# Swapping side chains in an antibody against mouse H2-M alpha

An isoleucine sits on a strand near the end of our target, where both chains of the starting antibody meet it. The target is the Ig-like C1-type domain of the mouse class II histocompatibility antigen M alpha chain, and the binder is an antibody Fv.

Target sequence: PKLEGQIPVSRGLSVAEVFTLKPLEFGKPNTLVCFISNLFPPTLTVNWQLHSAPVEGASPTSISAVDGLTFQAFSYLNFTPEPFDLYSCTVTHEIDRYTAIA

Starting Fv: VH: EVQLVESGGGLVQPGRSLRLSCTASGFTFSDRFMSWVRQAPGKGLEWVAEIRNKDNNYHTEYAESVKGRFTISRDDSKSIVYLQMNSLRTEDTALYYCTRGTGVFVRGRGPRPLGMDVWGKGTTVTVSS VL: DIQMTQSPSSVSASVGDRVTITCRASQSISIYLNWYQQKPGKAPKLLIYAATFLESGVPSRFSGSGSGTDFTLTISSLQPEDFASYFCQQDDDDTKTFGGGTKVEME

In silico complex, binder last:
Amino acid sequence: PKLEGQIPVSRGLSVAEVFTLKPLEFGKPNTLVCFISNLFPPTLTVNWQLHSAPVEGASPTSISAVDGLTFQAFSYLNFTPEPFDLYSCTVTHEIDRYTAIA
Amino acid sequence: EVQLVESGGGLVQPGRSLRLSCTASGFTFSDRFMSWVRQAPGKGLEWVAEIRNKDNNYHTEYAESVKGRFTISRDDSKSIVYLQMNSLRTEDTALYYCTRGTGVFVRGRGPRPLGMDVWGKGTTVTVSS
Amino acid sequence: DIQMTQSPSSVSASVGDRVTITCRASQSISIYLNWYQQKPGKAPKLLIYAATFLESGVPSRFSGSGSGTDFTLTISSLQPEDFASYFCQQDDDDTKTFGGGTKVEME
């Protein structure tokens, strides 16, 4: 339709945020969360790293609608915090790749 | 394929102006911070200017050596970054690279990406009498 | 402005050698340091971001370390394609200061 030209097809950049489910305590099991907001279209892949090394075992990425035009996604990684560990979440969305360092 | 293609370089006299252009393709241009980095012949790299994306109000920053003389701008509809260079000096002679800021962010640092992951081949600016 | 002092300015090395390049910031920049490789006649290429993270496609023989003011780039076993110039770059504030560069050349 002609009016579709006024519907915004561009969204702000999908932003990956990384946080933990529980307060951070070294040596205590916890979960890292990679949260992607402003997602459109609703397709992506998420990869986790500890420093530069890939980390396996993340939950399947969960995608849900926020409204009729945007989506959000979650990825969970179980881990045990250790001093000086740097985790990151790399999101591939269409032709773009984003990394959030925790 | 991600590409940045610079143009507009040339030979100019001191005191004159020149406008560089950088055409981007293969990525979501409007989401990325963009920069210019220059390299004088046989010398190292010098960051020149940066322009942020729309979500960050197109904020600009400049190296002290060019502040007041150079202006960075962008046209998201055309995927082009510009560098307007006024009052050119011989020390501005360099190969000028257009660069794309990464999509890498660190928690607690805000929306500023780390590093520049795509570089053009550069366009040469020579300022001499 | 944050000053970045890079050393050595050049190093002569052979294939298989371990090469270490250092970069020192005039004030703490946390982990906000990037490393670039530039081959003759080519544009720079991002190798490492956030001091220790390898960019996609970068061989594992490259590694970065450090935080605060002192940073190191290490090539564990130099390959023929690694003869190039290397630059560190601080990314802590809005001015992205580069180090002076290190040229790694064949002995």

Nothing here has been tested at the bench: structures and binding outcomes alike are computed.

HC and LC mark the binder's heavy and light chains, each numbered sequentially. That isoleucine is target I101, and the HC CDR3 loop pairs with its strand, backbone to backbone. LC CDR2 lies against target H51, S52 and L86. Each design is compared with the template, the best design so far.

## HC F105L + LC T52S

HC F105 makes backbone hydrogen bonds with target T99 and I101, while the LC T52 backbone bonds to target S52. Tighter or looser binding after these swaps?

Result: Neither, really, in the prediction. HC L105 keeps the backbone bonds and touches target L13, and LC S52 bonds to target H51. The strand pairing apparently needs no aromatic ring.

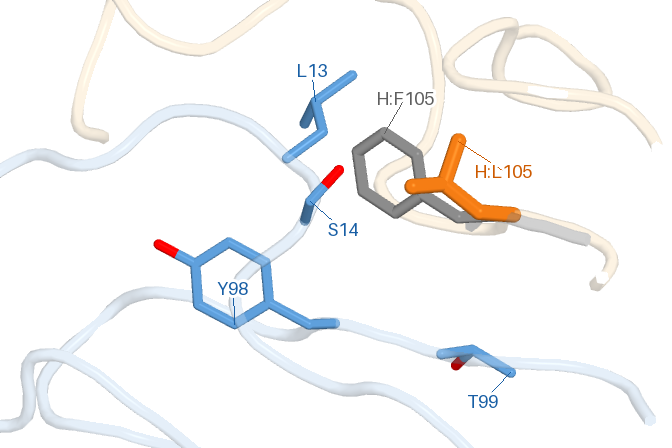
HC F105L, with the old side chain in gray, the new one in orange and target L13, S14, Y98 and T99 in blue. In every panel, a dashed line is a polar contact in that particular model; the text counts only contacts that most of the models share.

## HC D55Y + LC L54Q

HC D55, in CDR2, grazes target L13, and LC L54 rests on target S52. Would these swaps tighten or loosen the grip?

Result: Likely neither, the model says. HC Y55 reaches target K2, E4 and R11, and LC Q54 adds a backbone bond to target S52. Extra contacts need not bring a net gain.

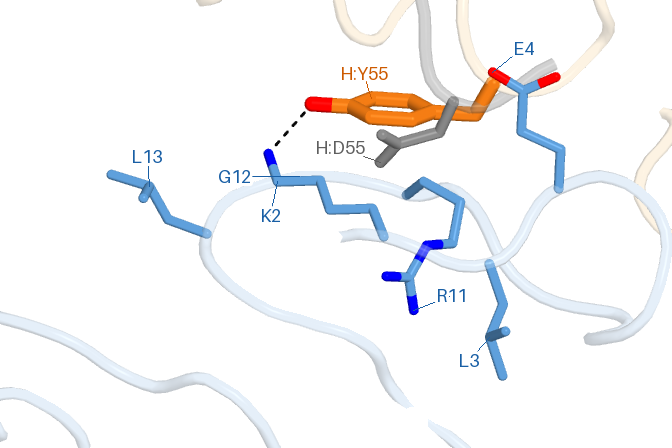
HC D55Y beside target K2, E4, R11 and L13.

## HC R112H

HC R112, in CDR3, has no lasting contact with the target. How does a histidine variant compare with the template?

Result: It is predicted to bind about as the template does. Histidine finds no steady partner either, which probably explains the indifference.

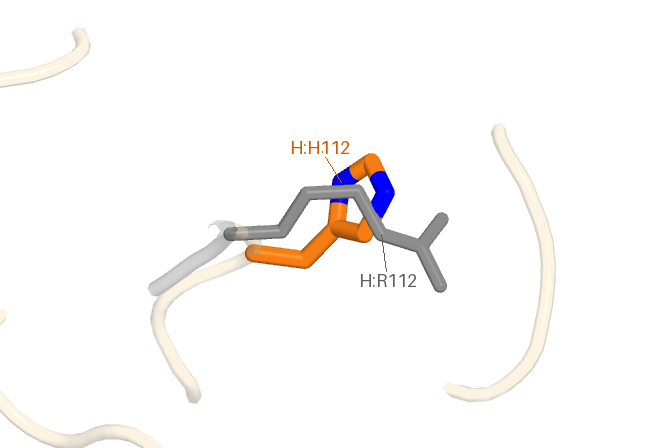
HC R112H, with no target residue near enough to draw.

## LC F53L

LC F53 sits against target H51, L86, S88 and I101. Tighter or looser with leucine?

Result: Tighter, by prediction, and this becomes the template. LC L53 still touches target H51, L86 and I101. A smaller hydrophobic side chain may fit this largely greasy patch more comfortably than a rigid ring.

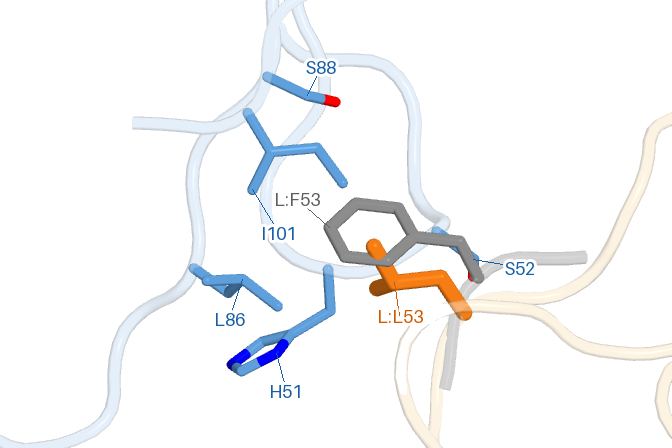
LC F53L among target H51, L86, S88 and I101.

## HC D31S

HC D31, in CDR1, lies near another negative charge, target D96. Would serine tighten or loosen the grip?

Result: Neither is expected. Serine removes the like-charge pairing and hydrogen-bonds to target Y98, so that repulsion was perhaps never costly.

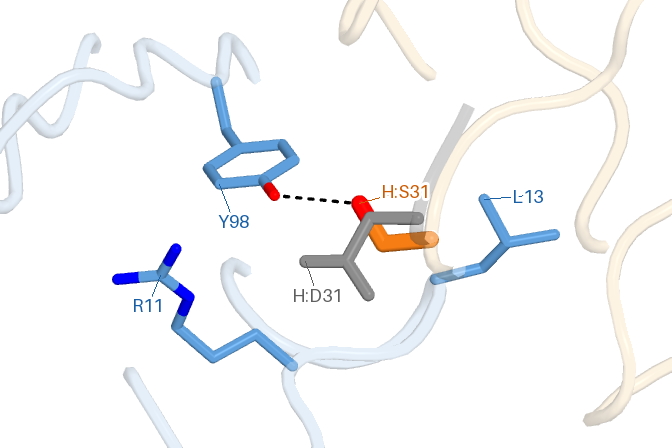
HC D31S near target R11, L13 and Y98.

## HC R107P

HC R107, in CDR3, bonds to the backbone of target V18 and pairs its own backbone with target I101. How does the proline variant bind?

Result: More weakly than the template, as modelled. Proline leans on target E17 and A100 but makes neither bond. It lacks both a backbone NH and a polar side chain, the likely source of the loss.

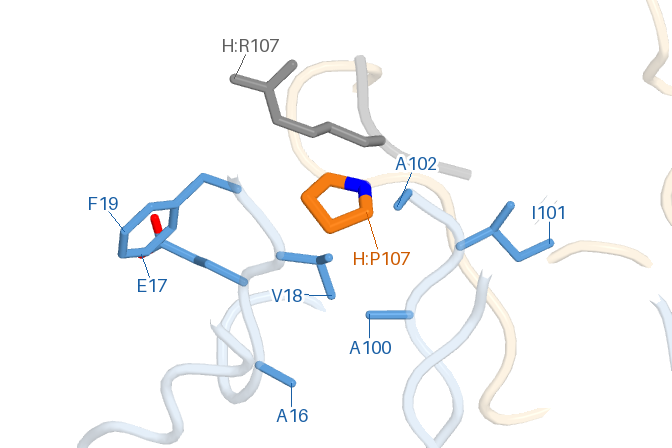
HC R107P beside target E17, V18, A100 and I101.

## HC T28R

HC T28, in CDR1, hydrogen-bonds to target D96 through backbone and side chain. Tighter or looser with arginine?

Result: Looser, the model predicts. Instead of forming a salt bridge with target D96, arginine contacts target P8 and S10. The short threonine seems better placed to hold the aspartate in this pose.

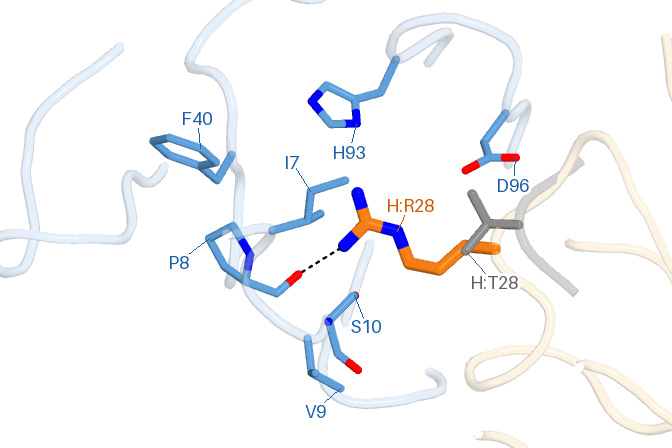
HC T28R with target P8, S10 and D96.

## HC G103I + LC T52S

HC G103, in CDR3, pairs with the backbone of target T99. LC T52 now only brushes target S52 and L86. Would these swaps tighten or loosen the grip?

Result: Tighten it, in the prediction, and both enter the template. HC I103 keeps the pairing and nestles against target L13 and Y98, while LC S52 bonds to target H51 and S52. The pose shifts: HC F105 gains target A16, Y98 and A100, HC T28 releases target D96, and HC R107 loses its pairing with target I101.

Added hydrophobic burial is a plausible cause, though this design alone cannot divide the credit.

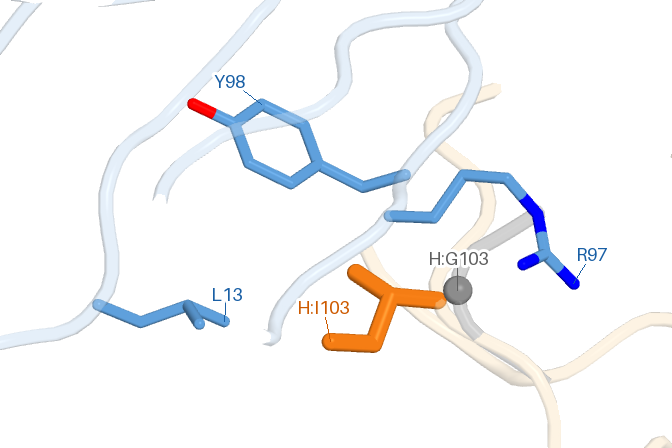
HC G103I beside target L13, R97 and Y98.

## HC R107P on the current template

HC R107 now just skims target V18, F19 and I101. How does proline compare in this setting?

Result: Predicted binding is about the same as the template's. Proline rests on target I101. The bonds it disrupted earlier are already absent, so there is presumably little left to lose.

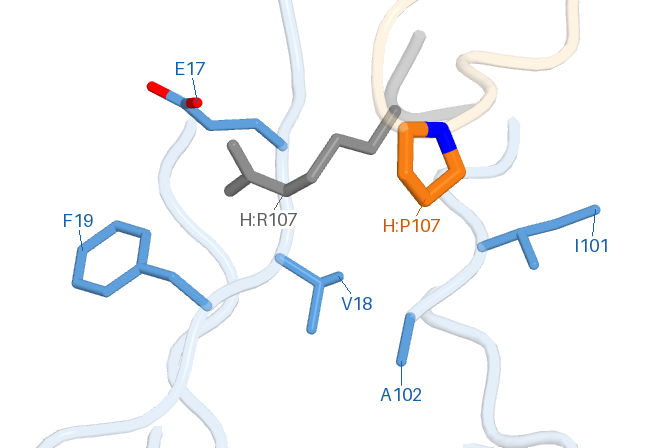
HC R107P near target V18, F19 and I101.

## HC V104T

HC V104, in CDR3, presses against target I101. Tighter or looser with threonine?

Result: Far looser, by prediction. Threonine has nearly valine's shape and still touches target I101, but trades a methyl for a hydroxyl. Burying that polar group against a hydrocarbon is probably expensive. LC S52 also loses its bonds to target S52.

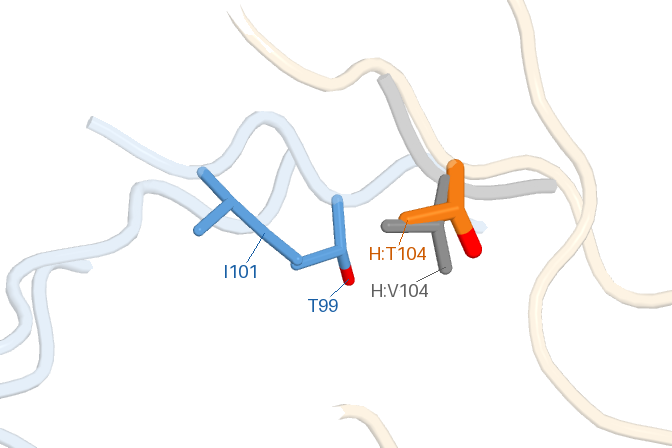
HC V104T next to target T99 and I101.

## HC F105N + LC S56Y

Besides its backbone pairing, HC F105 touches target V15, A16, Y98 and A100. LC S56, in CDR2, lies against target R97. Would these swaps tighten or loosen the grip?

Result: Likely neither, as computed. HC N105 gives up the ring's packing but keeps the pairing and bonds to the backbone of target A16. LC Y56 stays on target R97. The backbone may be what counts at HC 105, although the swaps could offset each other.

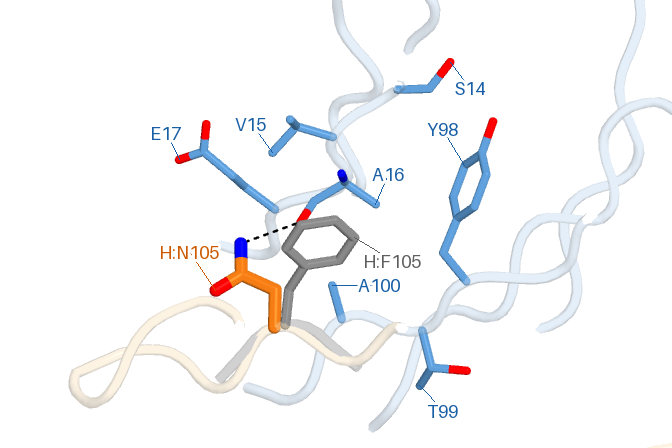
HC F105N among target V15, A16, Y98 and A100.

## LC L53K

LC L53 is surrounded by target H51, L86, S88 and I101. How does a lysine variant bind?

Result: Far more weakly than the template, the model predicts. It yields no reliable arrangement of the complex, so new contacts cannot be read. A charge is probably unwelcome beside target L86 and I101.

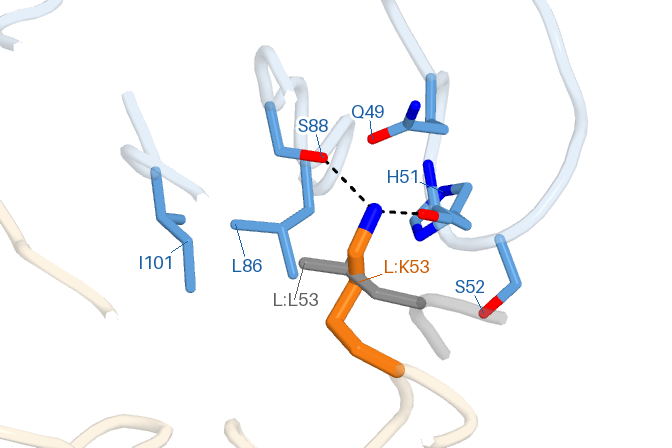
LC L53K with target H51, L86, S88 and I101.

## HC R112S

HC R112 still has no stable partner on the target. Tighter or looser with serine?

Result: Neither, really, as modelled. Like histidine, serine makes no lasting contact, suggesting that this position lies outside the interface.

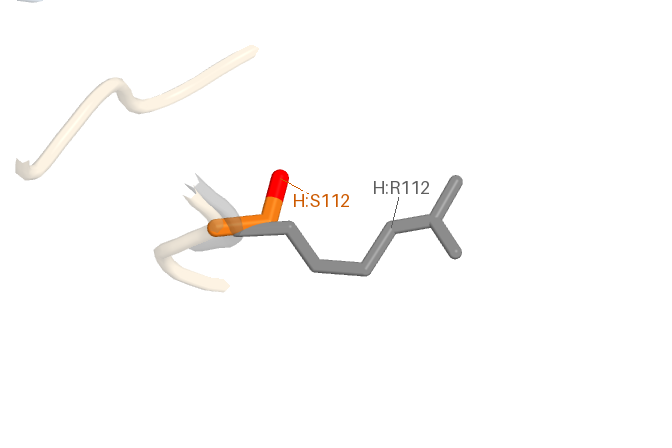
HC R112S, with the target too distant to appear.

## HC D31M

In this template, HC D31 touches target L13. Would methionine tighten or loosen the grip?

Result: It is predicted to tighten it, and the swap joins the template. Methionine only grazes target G12 and L13, so its contacts do not explain the gain. Shedding charge beside a leucine may help, though serine brought no benefit in the earlier pose.

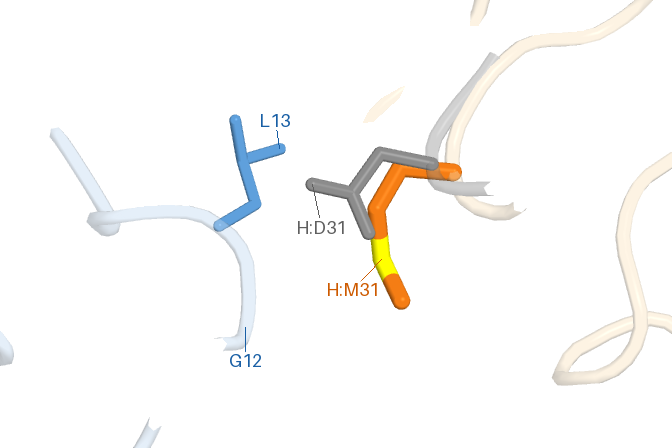
HC D31M near target G12 and L13.

## HC I103G

HC I103 lies against target L13 and Y98 and pairs with target T99. How does a return to glycine compare?

Result: It binds more weakly than the template in the prediction. The backbone bond survives, but the side-chain packing goes, the pose shifts, and HC F105 leaves target V15, A16 and Y98. With LC S52 still present, this isolates a contribution from isoleucine, which may help seat the loop.

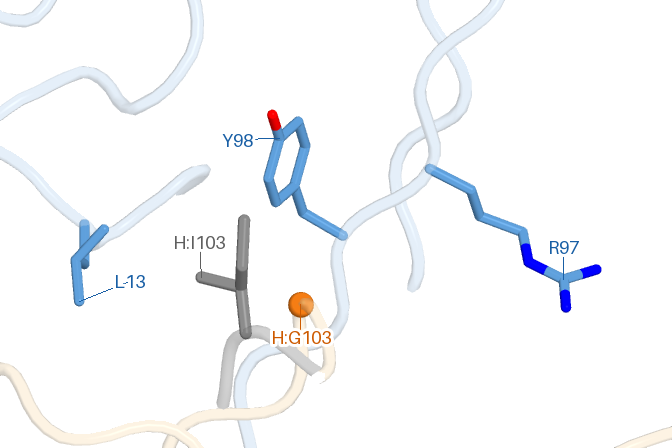
HC I103G beside target L13, R97 and Y98.

## HC V104T on the current template

With HC M31 in place, HC V104 still meets target I101. Tighter or looser with threonine?

Result: Far looser again, as computed. The contact persists, but LC E55 loses its salt bridge to target R97, and LC CDR2 loses backbone bonds to target Q49 and S52. A buried hydroxyl remains the likely problem.

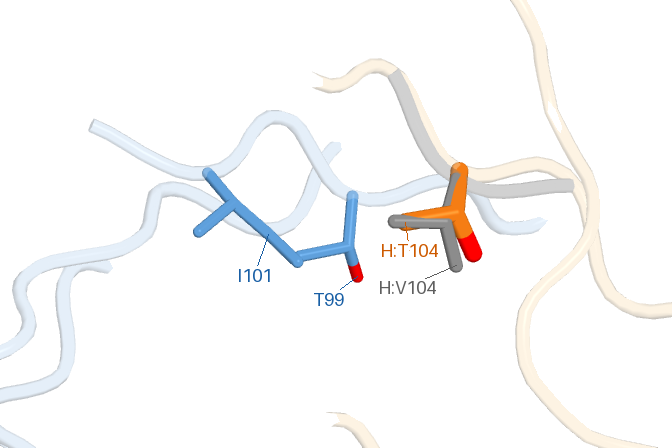
HC V104T against target T99 and I101.

## The best design and what the target wants

The best design carries HC D31M + HC G103I + LC T52S + LC F53L. It is predicted to bind far better than the start, with moderate confidence in the modelled interface.

Final Fv: VH: EVQLVESGGGLVQPGRSLRLSCTASGFTFSMRFMSWVRQAPGKGLEWVAEIRNKDNNYHTEYAESVKGRFTISRDDSKSIVYLQMNSLRTEDTALYYCTRGTIVFVRGRGPRPLGMDVWGKGTTVTVSS VL: DIQMTQSPSSVSASVGDRVTITCRASQSISIYLNWYQQKPGKAPKLLIYAASLLESGVPSRFSGSGSGTDFTLTISSLQPEDFASYFCQQDDDDTKTFGGGTKVEME

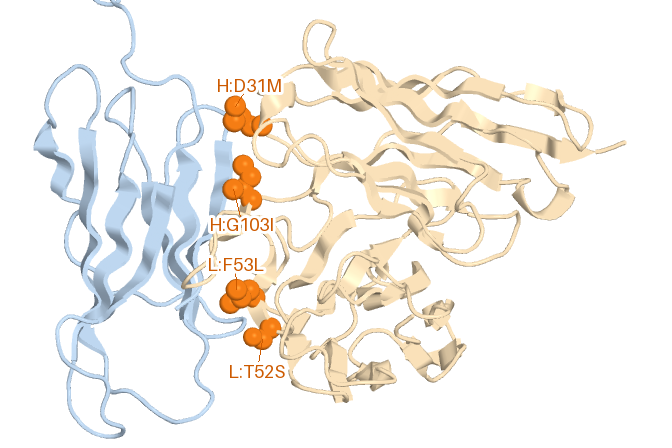
The final complex, with the target in pale blue, the binder in pale orange and side chains that differ from the start as orange spheres.

The predictions favor an HC CDR3 that pairs its backbone with target T99 and I101, supported by nonpolar side chains: isoleucine at HC 103 against target L13 and Y98, and valine at HC 104 against target I101. HC 105 appears more tolerant, with the pairing kept in each variant tried. Methionine is favored at HC 31, for unclear reasons.

On the light chain, they favor leucine at LC 53 against target L86 and I101. Around it, LC S52 bonds to target H51 and S52, and LC E55 pairs with target R97, though neither has a separately shown benefit.

Above all, the predictions argue against a hydroxyl at HC 104 or lysine at LC 53. They also disfavor glycine at HC 103 and, in poses where the original residues hydrogen-bond to the target, arginine at HC 28 or proline at HC 107.